The target is a bacterial TfoX N-terminal domain-containing protein.

Target sequence: MKKWKPAPREAVAAFEAAISGLAGAEPRKMFGYSCVFAKGNMFAGLHEAGMVLRLPDEERAEFLGLKGSGQFEPMPGRVMREYVVVPKVLLNAPEKLRAWVEKSLAYVSSLPTKPKKGPSGSKRSKSAKK

Starting binder sequence: GEDEDEIYYKVTIEINGKKQTEYFSDKDKIDEMERRFKKLIKSGLLKITVKEVKKSEVPYLNADVYEFIMIHLEKVLKAAQ

Predicted starting complex, target first:
């Protein structure tokens, strides 16, 4: 059985610095990796691939223009569309990284906290009859 | 209508003695999780406990959490094979 791989040390250091003193950030662990939520939504975290951020479409497109960035693909063929992997150039640029983390926080803070209804979740509409 | 009567699900996922608790609004997602990973459950590597809860007992919901869980469980399944 393969062991769970830790996040790279430089990503850990950059993540911790980037979320330090960040108002509204709620730290959690997801399967052993440190991550951070706001209003119940994850916006940044660590993985064996490095540090990841959640960004809306326009900011994500801008981010993906950075050298060495990429979409987050935690296993082959499984892309998490809204998440990007922080490139080494940003891990070495703490003020720029903090600015991107703040954009991620602002994004998820604008999202509703209510649960998303599932594909089958129309029983209520079917049961509302005579 | 009012969402306060809506049933939510507290799901505890245990792998090798380590627990992760998450909250879902959609029972079908939980049923799919149990169906897809039935081999892990039967082998004792995965334990899933489901409890119905009220909206007031739900601290957070996030669409991405389900996908993170499913991807993690797929990694565990492949590693066990």
């Amino acid at each position: 059985m393969k062991k769970w791989k830790p996040a790279p040390r430089e990503a850990v250091a950059a993540f911790e610095a980037a979320i330090s003193g960040l108002a509204g950030a709620e730290p959690r662990k997801m399967f052993g990796y440190s991550c951070v939520f706001a209003k119940g939504n994850m916006f940044a975290g660590l993985h064996e691939a490095g540090m990841v951020l959640r960004l809306p479409d326009e900011e994500r497109a801008e981010f993906l223009g950075l050298k060495g960035s990429g979409q987050f693909e935690p296993m082959p063929g499984r892309v998490m569309r809204e998440y990007v992997v922080v490139p080494k150039v940003l891990l070495n640029a703490p003020e720029k990284l903090r600015a991107w983390v703040e954009k991620s926080l602002a994004y998820v803070s604008s999202l509703p906290t209510k649960p998303k209804k599932g594909p089958s979740g129309s029983k209520r509409s079917k049961s509302a009859k005579k | 209508g009012e969402d306060e009567d809506e049933i939510y699900y507290k799901v505890t996922i245990e792998i090798n003695g380590k627990k992760q608790t998450e909250y879902f609004s959609d029972k079908d997602k939980i049923d799919e999780m149990e169906r897809r990973f039935k081999k892990l459950i039967k082998s004792g590597l995965l334990k899933i406990t489901v409890k119905e809860v009220k909206k007031s007992e739900v601290p957070y919901l996030n669409a991405d959490v389900y996908e993170f869980i499913m991807i993690h469980l797929e990694k565990v399944l492949k590693a066990a094979q």

Every structure and every verdict on binding below came from computation, not from experiment.

## Step 1: F68->L

The change F68->L, in the binder's second helix, was predicted to leave the stability of the complex about the same. The phenylalanine had rested against the target's M42, M80 and Y83, whereas the smaller leucine kept only M80. The ring's extra reach apparently mattered little here, and the starting design remained the parent.

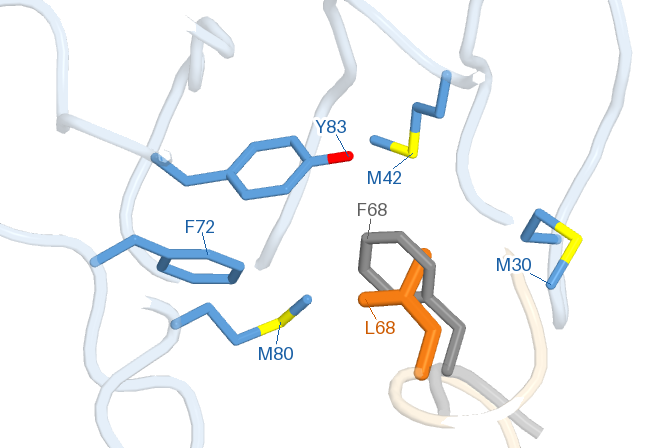
F68->L, with the old side chain in gray, the new one in orange and target residues M30, M42, F72, M80 and Y83 in blue. Only one of the repeated predictions is pictured each time, with dashes for its possible hydrogen bonds; a bond that most other predictions lack is treated as absent in the text.

## Step 2: D28->N

In the binder's first helix, D28->N was predicted neither to stabilize nor to destabilize the complex. Neither the acid nor its neutral amide made lasting contact with the target, so the parent kept D28.

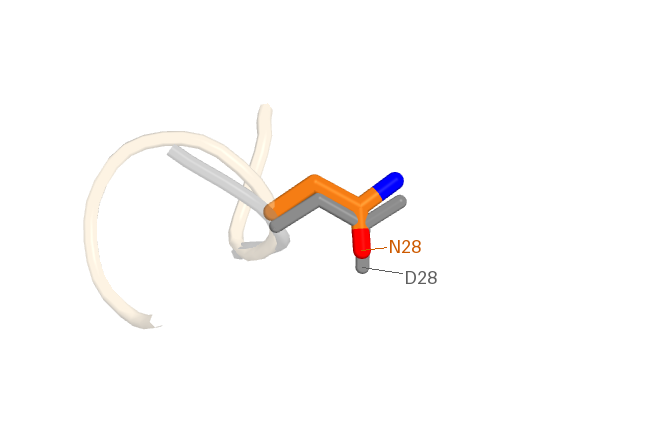
D28->N, with the old binder overlaid on the new pose and no target residue near enough to draw.

## Step 3: E6->K

Reversing a charge in the binder's opening loop, E6->K, made no appreciable difference to predicted stability. Glutamate and lysine alike lacked a steady partner on the target, and the change was dropped.

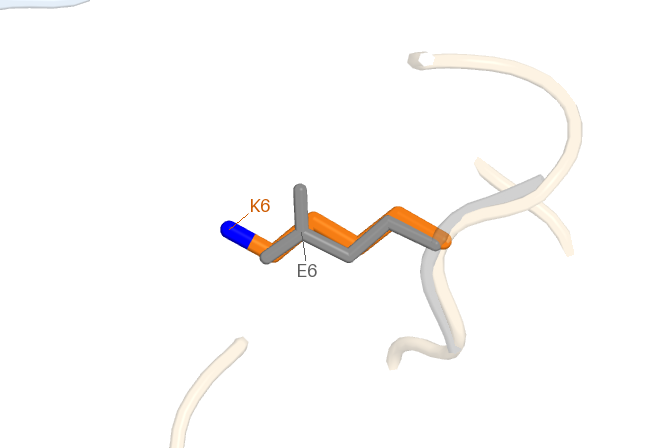
E6->K, with the old binder overlaid on the new pose and no target residue within drawing range.

## Step 4: S25->N

The binder loop change S25->N was also predicted to be neutral. Serine had lain against the target's P115 and hydrogen-bonded to the backbone of K116, while asparagine only grazed P115 through K117. Those contacts therefore seemed dispensable, though the parent retained S25.

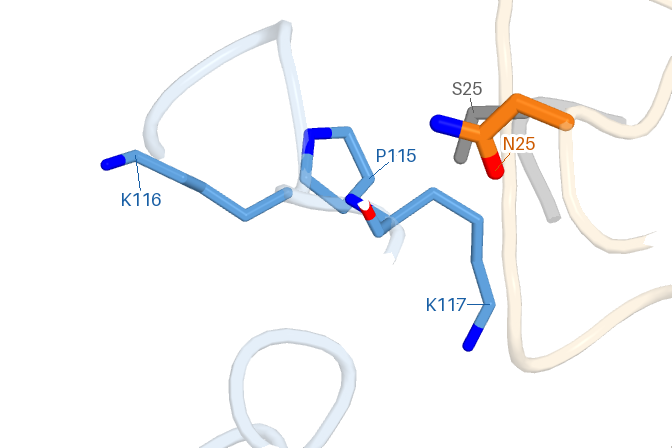
S25->N beside target residues P115, K116 and K117.

## Step 5: H72->E

H72->E, in the binder's second helix, was predicted to stabilize the complex greatly. Histidine had sat against the target's W4 and F31. Glutamate preserved both contacts and added hydrogen bonds to the target's W4 and H47. A carboxylate is a good acceptor for the ring NH groups of tryptophan and histidine, which probably explains why it suited this site.

Elsewhere, binder N16 settled against the target's M1 and W4 and bonded to the backbone of K2, while binder F68 lost touch with the target's M42 and Y83. Some of the gain may thus have come from a better hold on the target's N-terminus. This design became the parent.

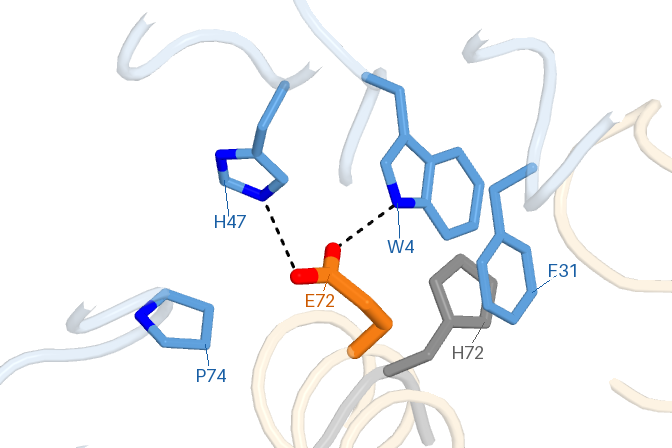
H72->E among target residues W4, F31, H47 and P74.

## Step 6: S43->K

Predicted stability held level with S43->K, in the binder's first helix. Neither serine nor the longer, positively charged lysine engaged the target consistently, and the change was set aside.

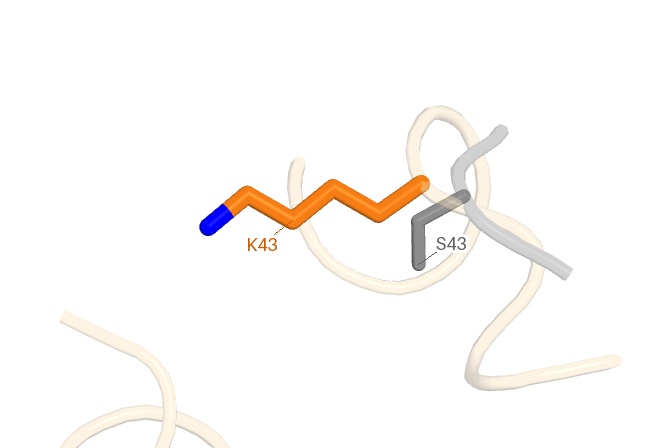
S43->K, with no target residue close enough to show.

## Step 7: N16->Y

Placing an aromatic ring in a binder loop, N16->Y, was predicted to stabilize the complex. Asparagine had touched the target's M1 and W4 and hydrogen-bonded to the backbone of K2. Tyrosine lay along the whole stretch from M1 to W4 and bonded to the backbone of M1 instead. Its broad ring likely covered this segment better while still offering a polar group.

New contacts also appeared between binder K18 and target G32, binder N62 and the backbone of target G40, and binder V76 and target M1. Y16 joined E72 in the parent.

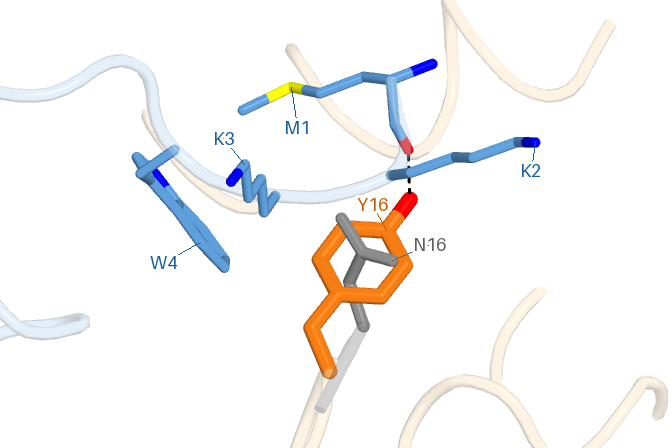
N16->Y alongside target residues M1, K2, K3 and W4.

## Step 8: K18->E

K18->E, in the binder's second strand, had essentially no predicted effect on the complex. Both side chains leaned on the target's F31 and G32, suggesting that this contact depended on their shared hydrocarbon stems more than on charge. The parent kept K18.

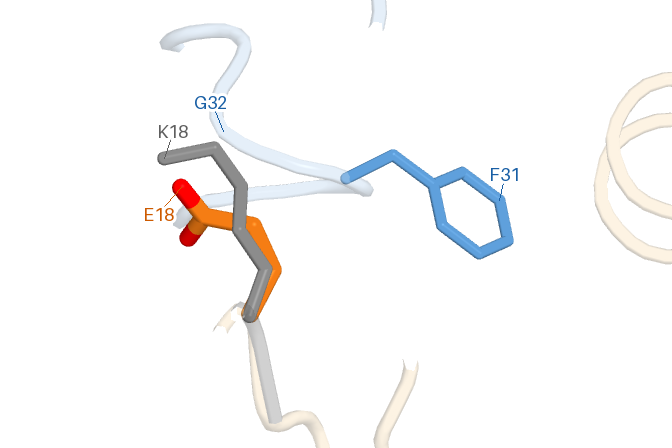
K18->E next to target residues F31 and G32.

## Step 9: L73->A

Shortening a side chain in the binder's second helix, L73->A, was predicted to destabilize the complex. Leucine had only brushed the target's F31, and alanine made no lasting contact, so the direct loss was small. However, binder E72 lost its hydrogen bond to target W4, and binder I69 and V76 parted from target M30 and M1, respectively. Contacts gained elsewhere did not compensate. L73 may have helped hold its neighbors in position, and it stayed in the parent.

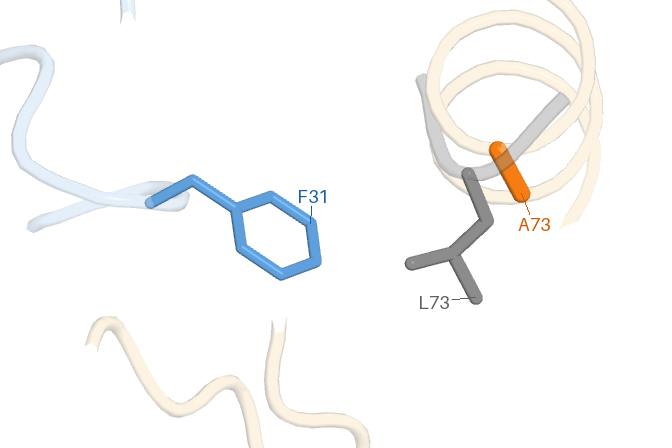
L73->A near target residue F31.

## Step 10: Y8->A

Shortening a side chain in the binder's first strand, Y8->A, was predicted to stabilize the complex. Tyrosine had pressed against the target's P115, and alanine had no steady contact of its own. In exchange, the backbones of binder K55 and V58 formed hydrogen bonds to target K114, and binder L61 made a backbone-to-backbone bond with target T113.

Removing the bulky ring plausibly let this target segment settle against the binder's loop. A8 was carried forward with Y16 and E72.

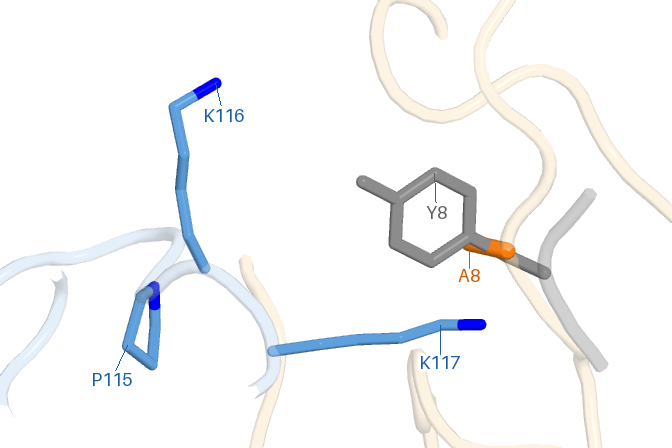
Y8->A with target residues P115, K116 and K117.

## Step 11: K18->E

Repeated on the new parent, K18->E again left predicted stability about where it was. The binder's lysine touched only the target's G32, while glutamate reached F31 as well. The added contact brought no evident benefit, and K18 remained.

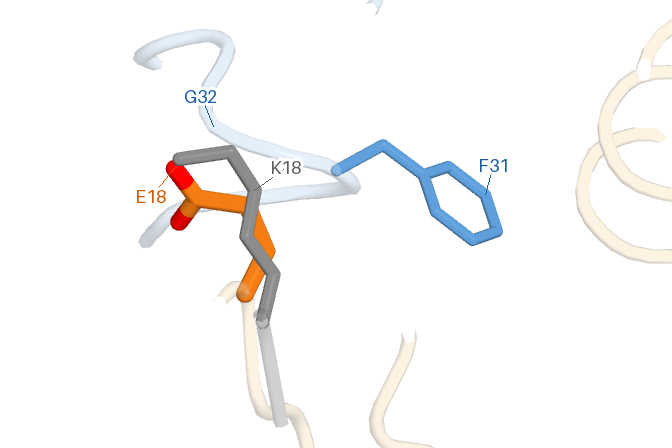
K18->E in the A8 parent, beside target residues F31 and G32.

## Step 12: Y16->L

With Y16->L in the binder loop, the prediction was a destabilized complex. Leucine retained the target's K2 and W4 but gave up M1 and K3, along with tyrosine's hydrogen bond to the M1 backbone. The bonds from binder K55, V58 and L61 to target T113 and K114 also disappeared.

Asparagine had offered hydrogen bonding and leucine a nonpolar surface, so tyrosine's advantage over both may have lain in combining the two with greater reach. The parent kept Y16.

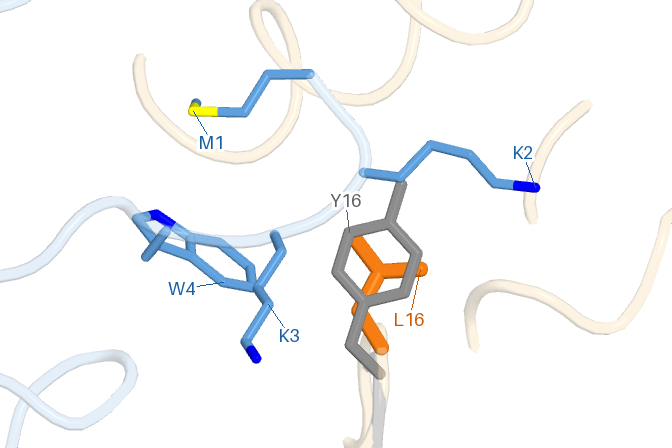
Y16->L by target residues M1, K2, K3 and W4, with the old binder overlaid on the new pose.

## Step 13: L61->Q

L61->Q, in the loop before the binder's second helix, was predicted to destabilize the complex. Leucine had nestled against target K114 while its backbone bonded to that of T113, whereas glutamine merely skimmed the target's G40 and K114. Binder K55 and V58 lost their bonds to K114 too, and new contacts with target R28 and N41 did not offset the losses.

Glutamine has the same backbone groups as leucine, so the nonpolar side chain probably served to keep the two chains aligned. L61 was retained.

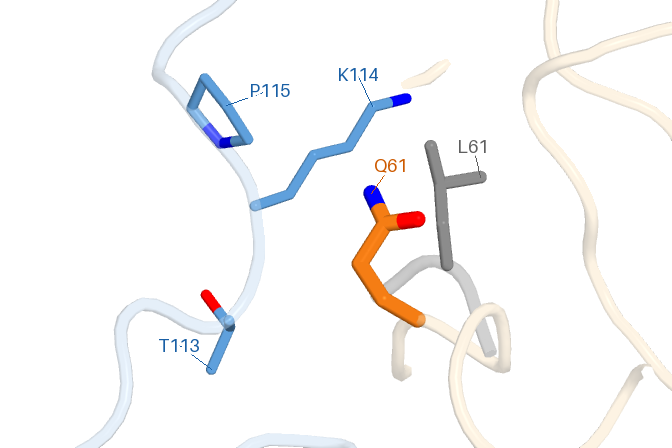
L61->Q near target residues T113, K114 and P115.

## Step 14: D5->N

No real shift in stability was predicted for D5->N, in the binder's opening loop. The position had no persistent target contact with or without its charge, and the parent was left as it was.

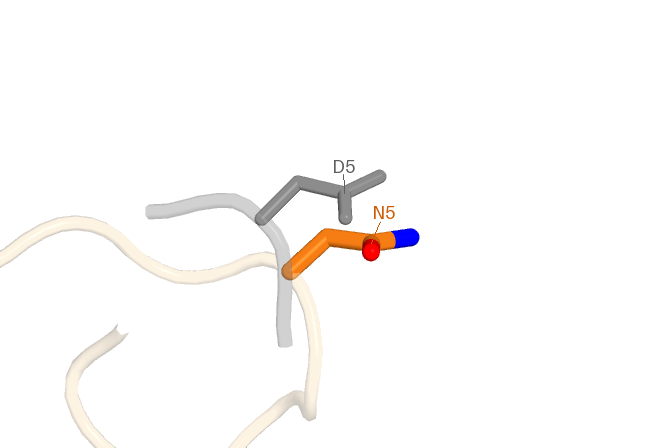
D5->N, with no target residue near enough to appear.

## Step 15: I15->L

Exchanging isomers in the binder's first strand, I15->L, was predicted to destabilize the complex. Isoleucine had contacted both W4 and F31 of the target, but leucine reached only W4. Since the two residues match in size, the position of the branch seemed to decide whether both rings could be engaged. I15 stayed.

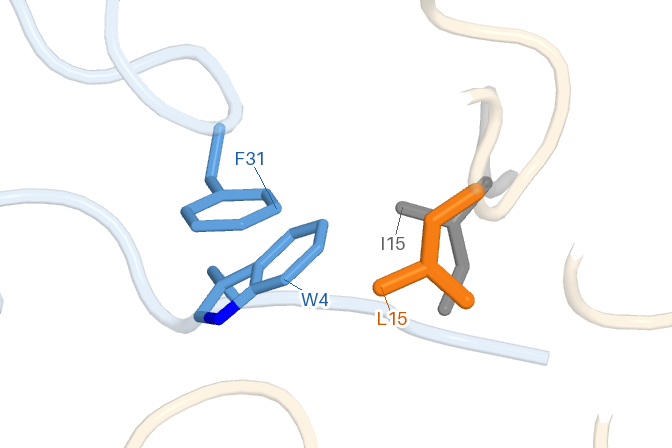
I15->L with target residues W4 and F31.

## Step 16: Y23->F

The complex was predicted to be about as stable after Y23->F, in the binder's second strand. The ring made no sustained target contact with or without its hydroxyl, and the change was not kept.

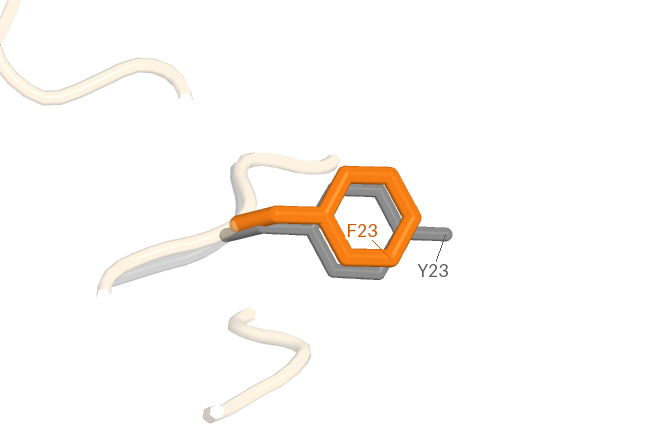
Y23->F, with no target residue close enough to draw.

## Step 17: D64->S

D64->S, in the binder's second helix, was predicted to be roughly neutral for the complex. Aspartate had formed a salt bridge with the target's R54, while serine hydrogen-bonded to the target's N41. One polar interaction may have substituted for the other, and the parent kept D64.

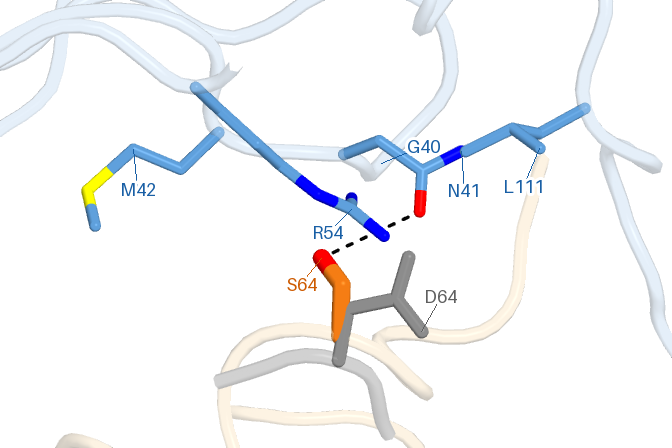
D64->S among target residues G40, N41, M42, R54 and L111.

## What the target wants from a binder

The best design carried Y8->A, N16->Y and H72->E, which together were predicted to stabilize the complex greatly relative to the start.

Final binder sequence: GEDEDEIAYKVTIEIYGKKQTEYFSDKDKIDEMERRFKKLIKSGLLKITVKEVKKSEVPYLNADVYEFIMIELEKVLKAAQ

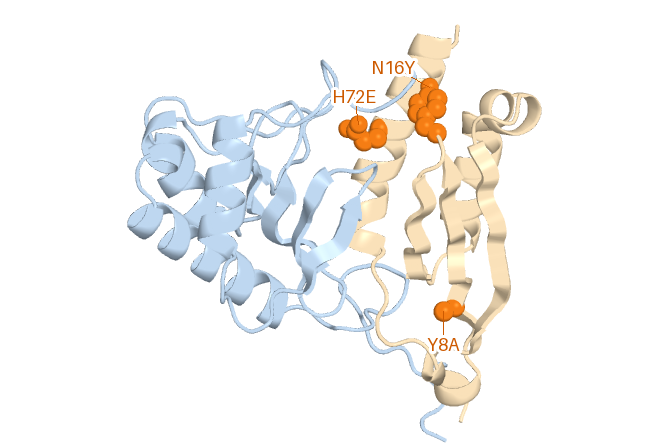
The final complex, with the target in pale blue, the binder in pale orange and the side chains that differ from the start as orange spheres.

The predictions favor a binder whose second helix lays nonpolar side chains on the target's methionine-rich, aromatic surface. In the final model, binder V65, F68, I69 and I71 covered a patch including target M30, F31, F37, M75 and M80. Beside it, glutamate at binder position 72, hydrogen-bonded to target W4 and H47, gave the largest predicted gain.

At the target's N-terminus, the predictions favor a large, hydrogen-bonding ring at binder position 16 and a beta-branched isoleucine at 15. Near target T113 and K114, they favor a small residue at binder position 8 and leucine at 61, with the binder's loop backbone supplying hydrogen bonds.

The changes to avoid, by these predictions, are leucine at binder position 15 or 16, glutamine at 61 and alanine at 73, even though L73 hardly met the target. Altering charge away from the interface or at binder position 18 offered no predicted benefit, while leucine at 68 and serine at 64 were tolerated in the parents where they were tried.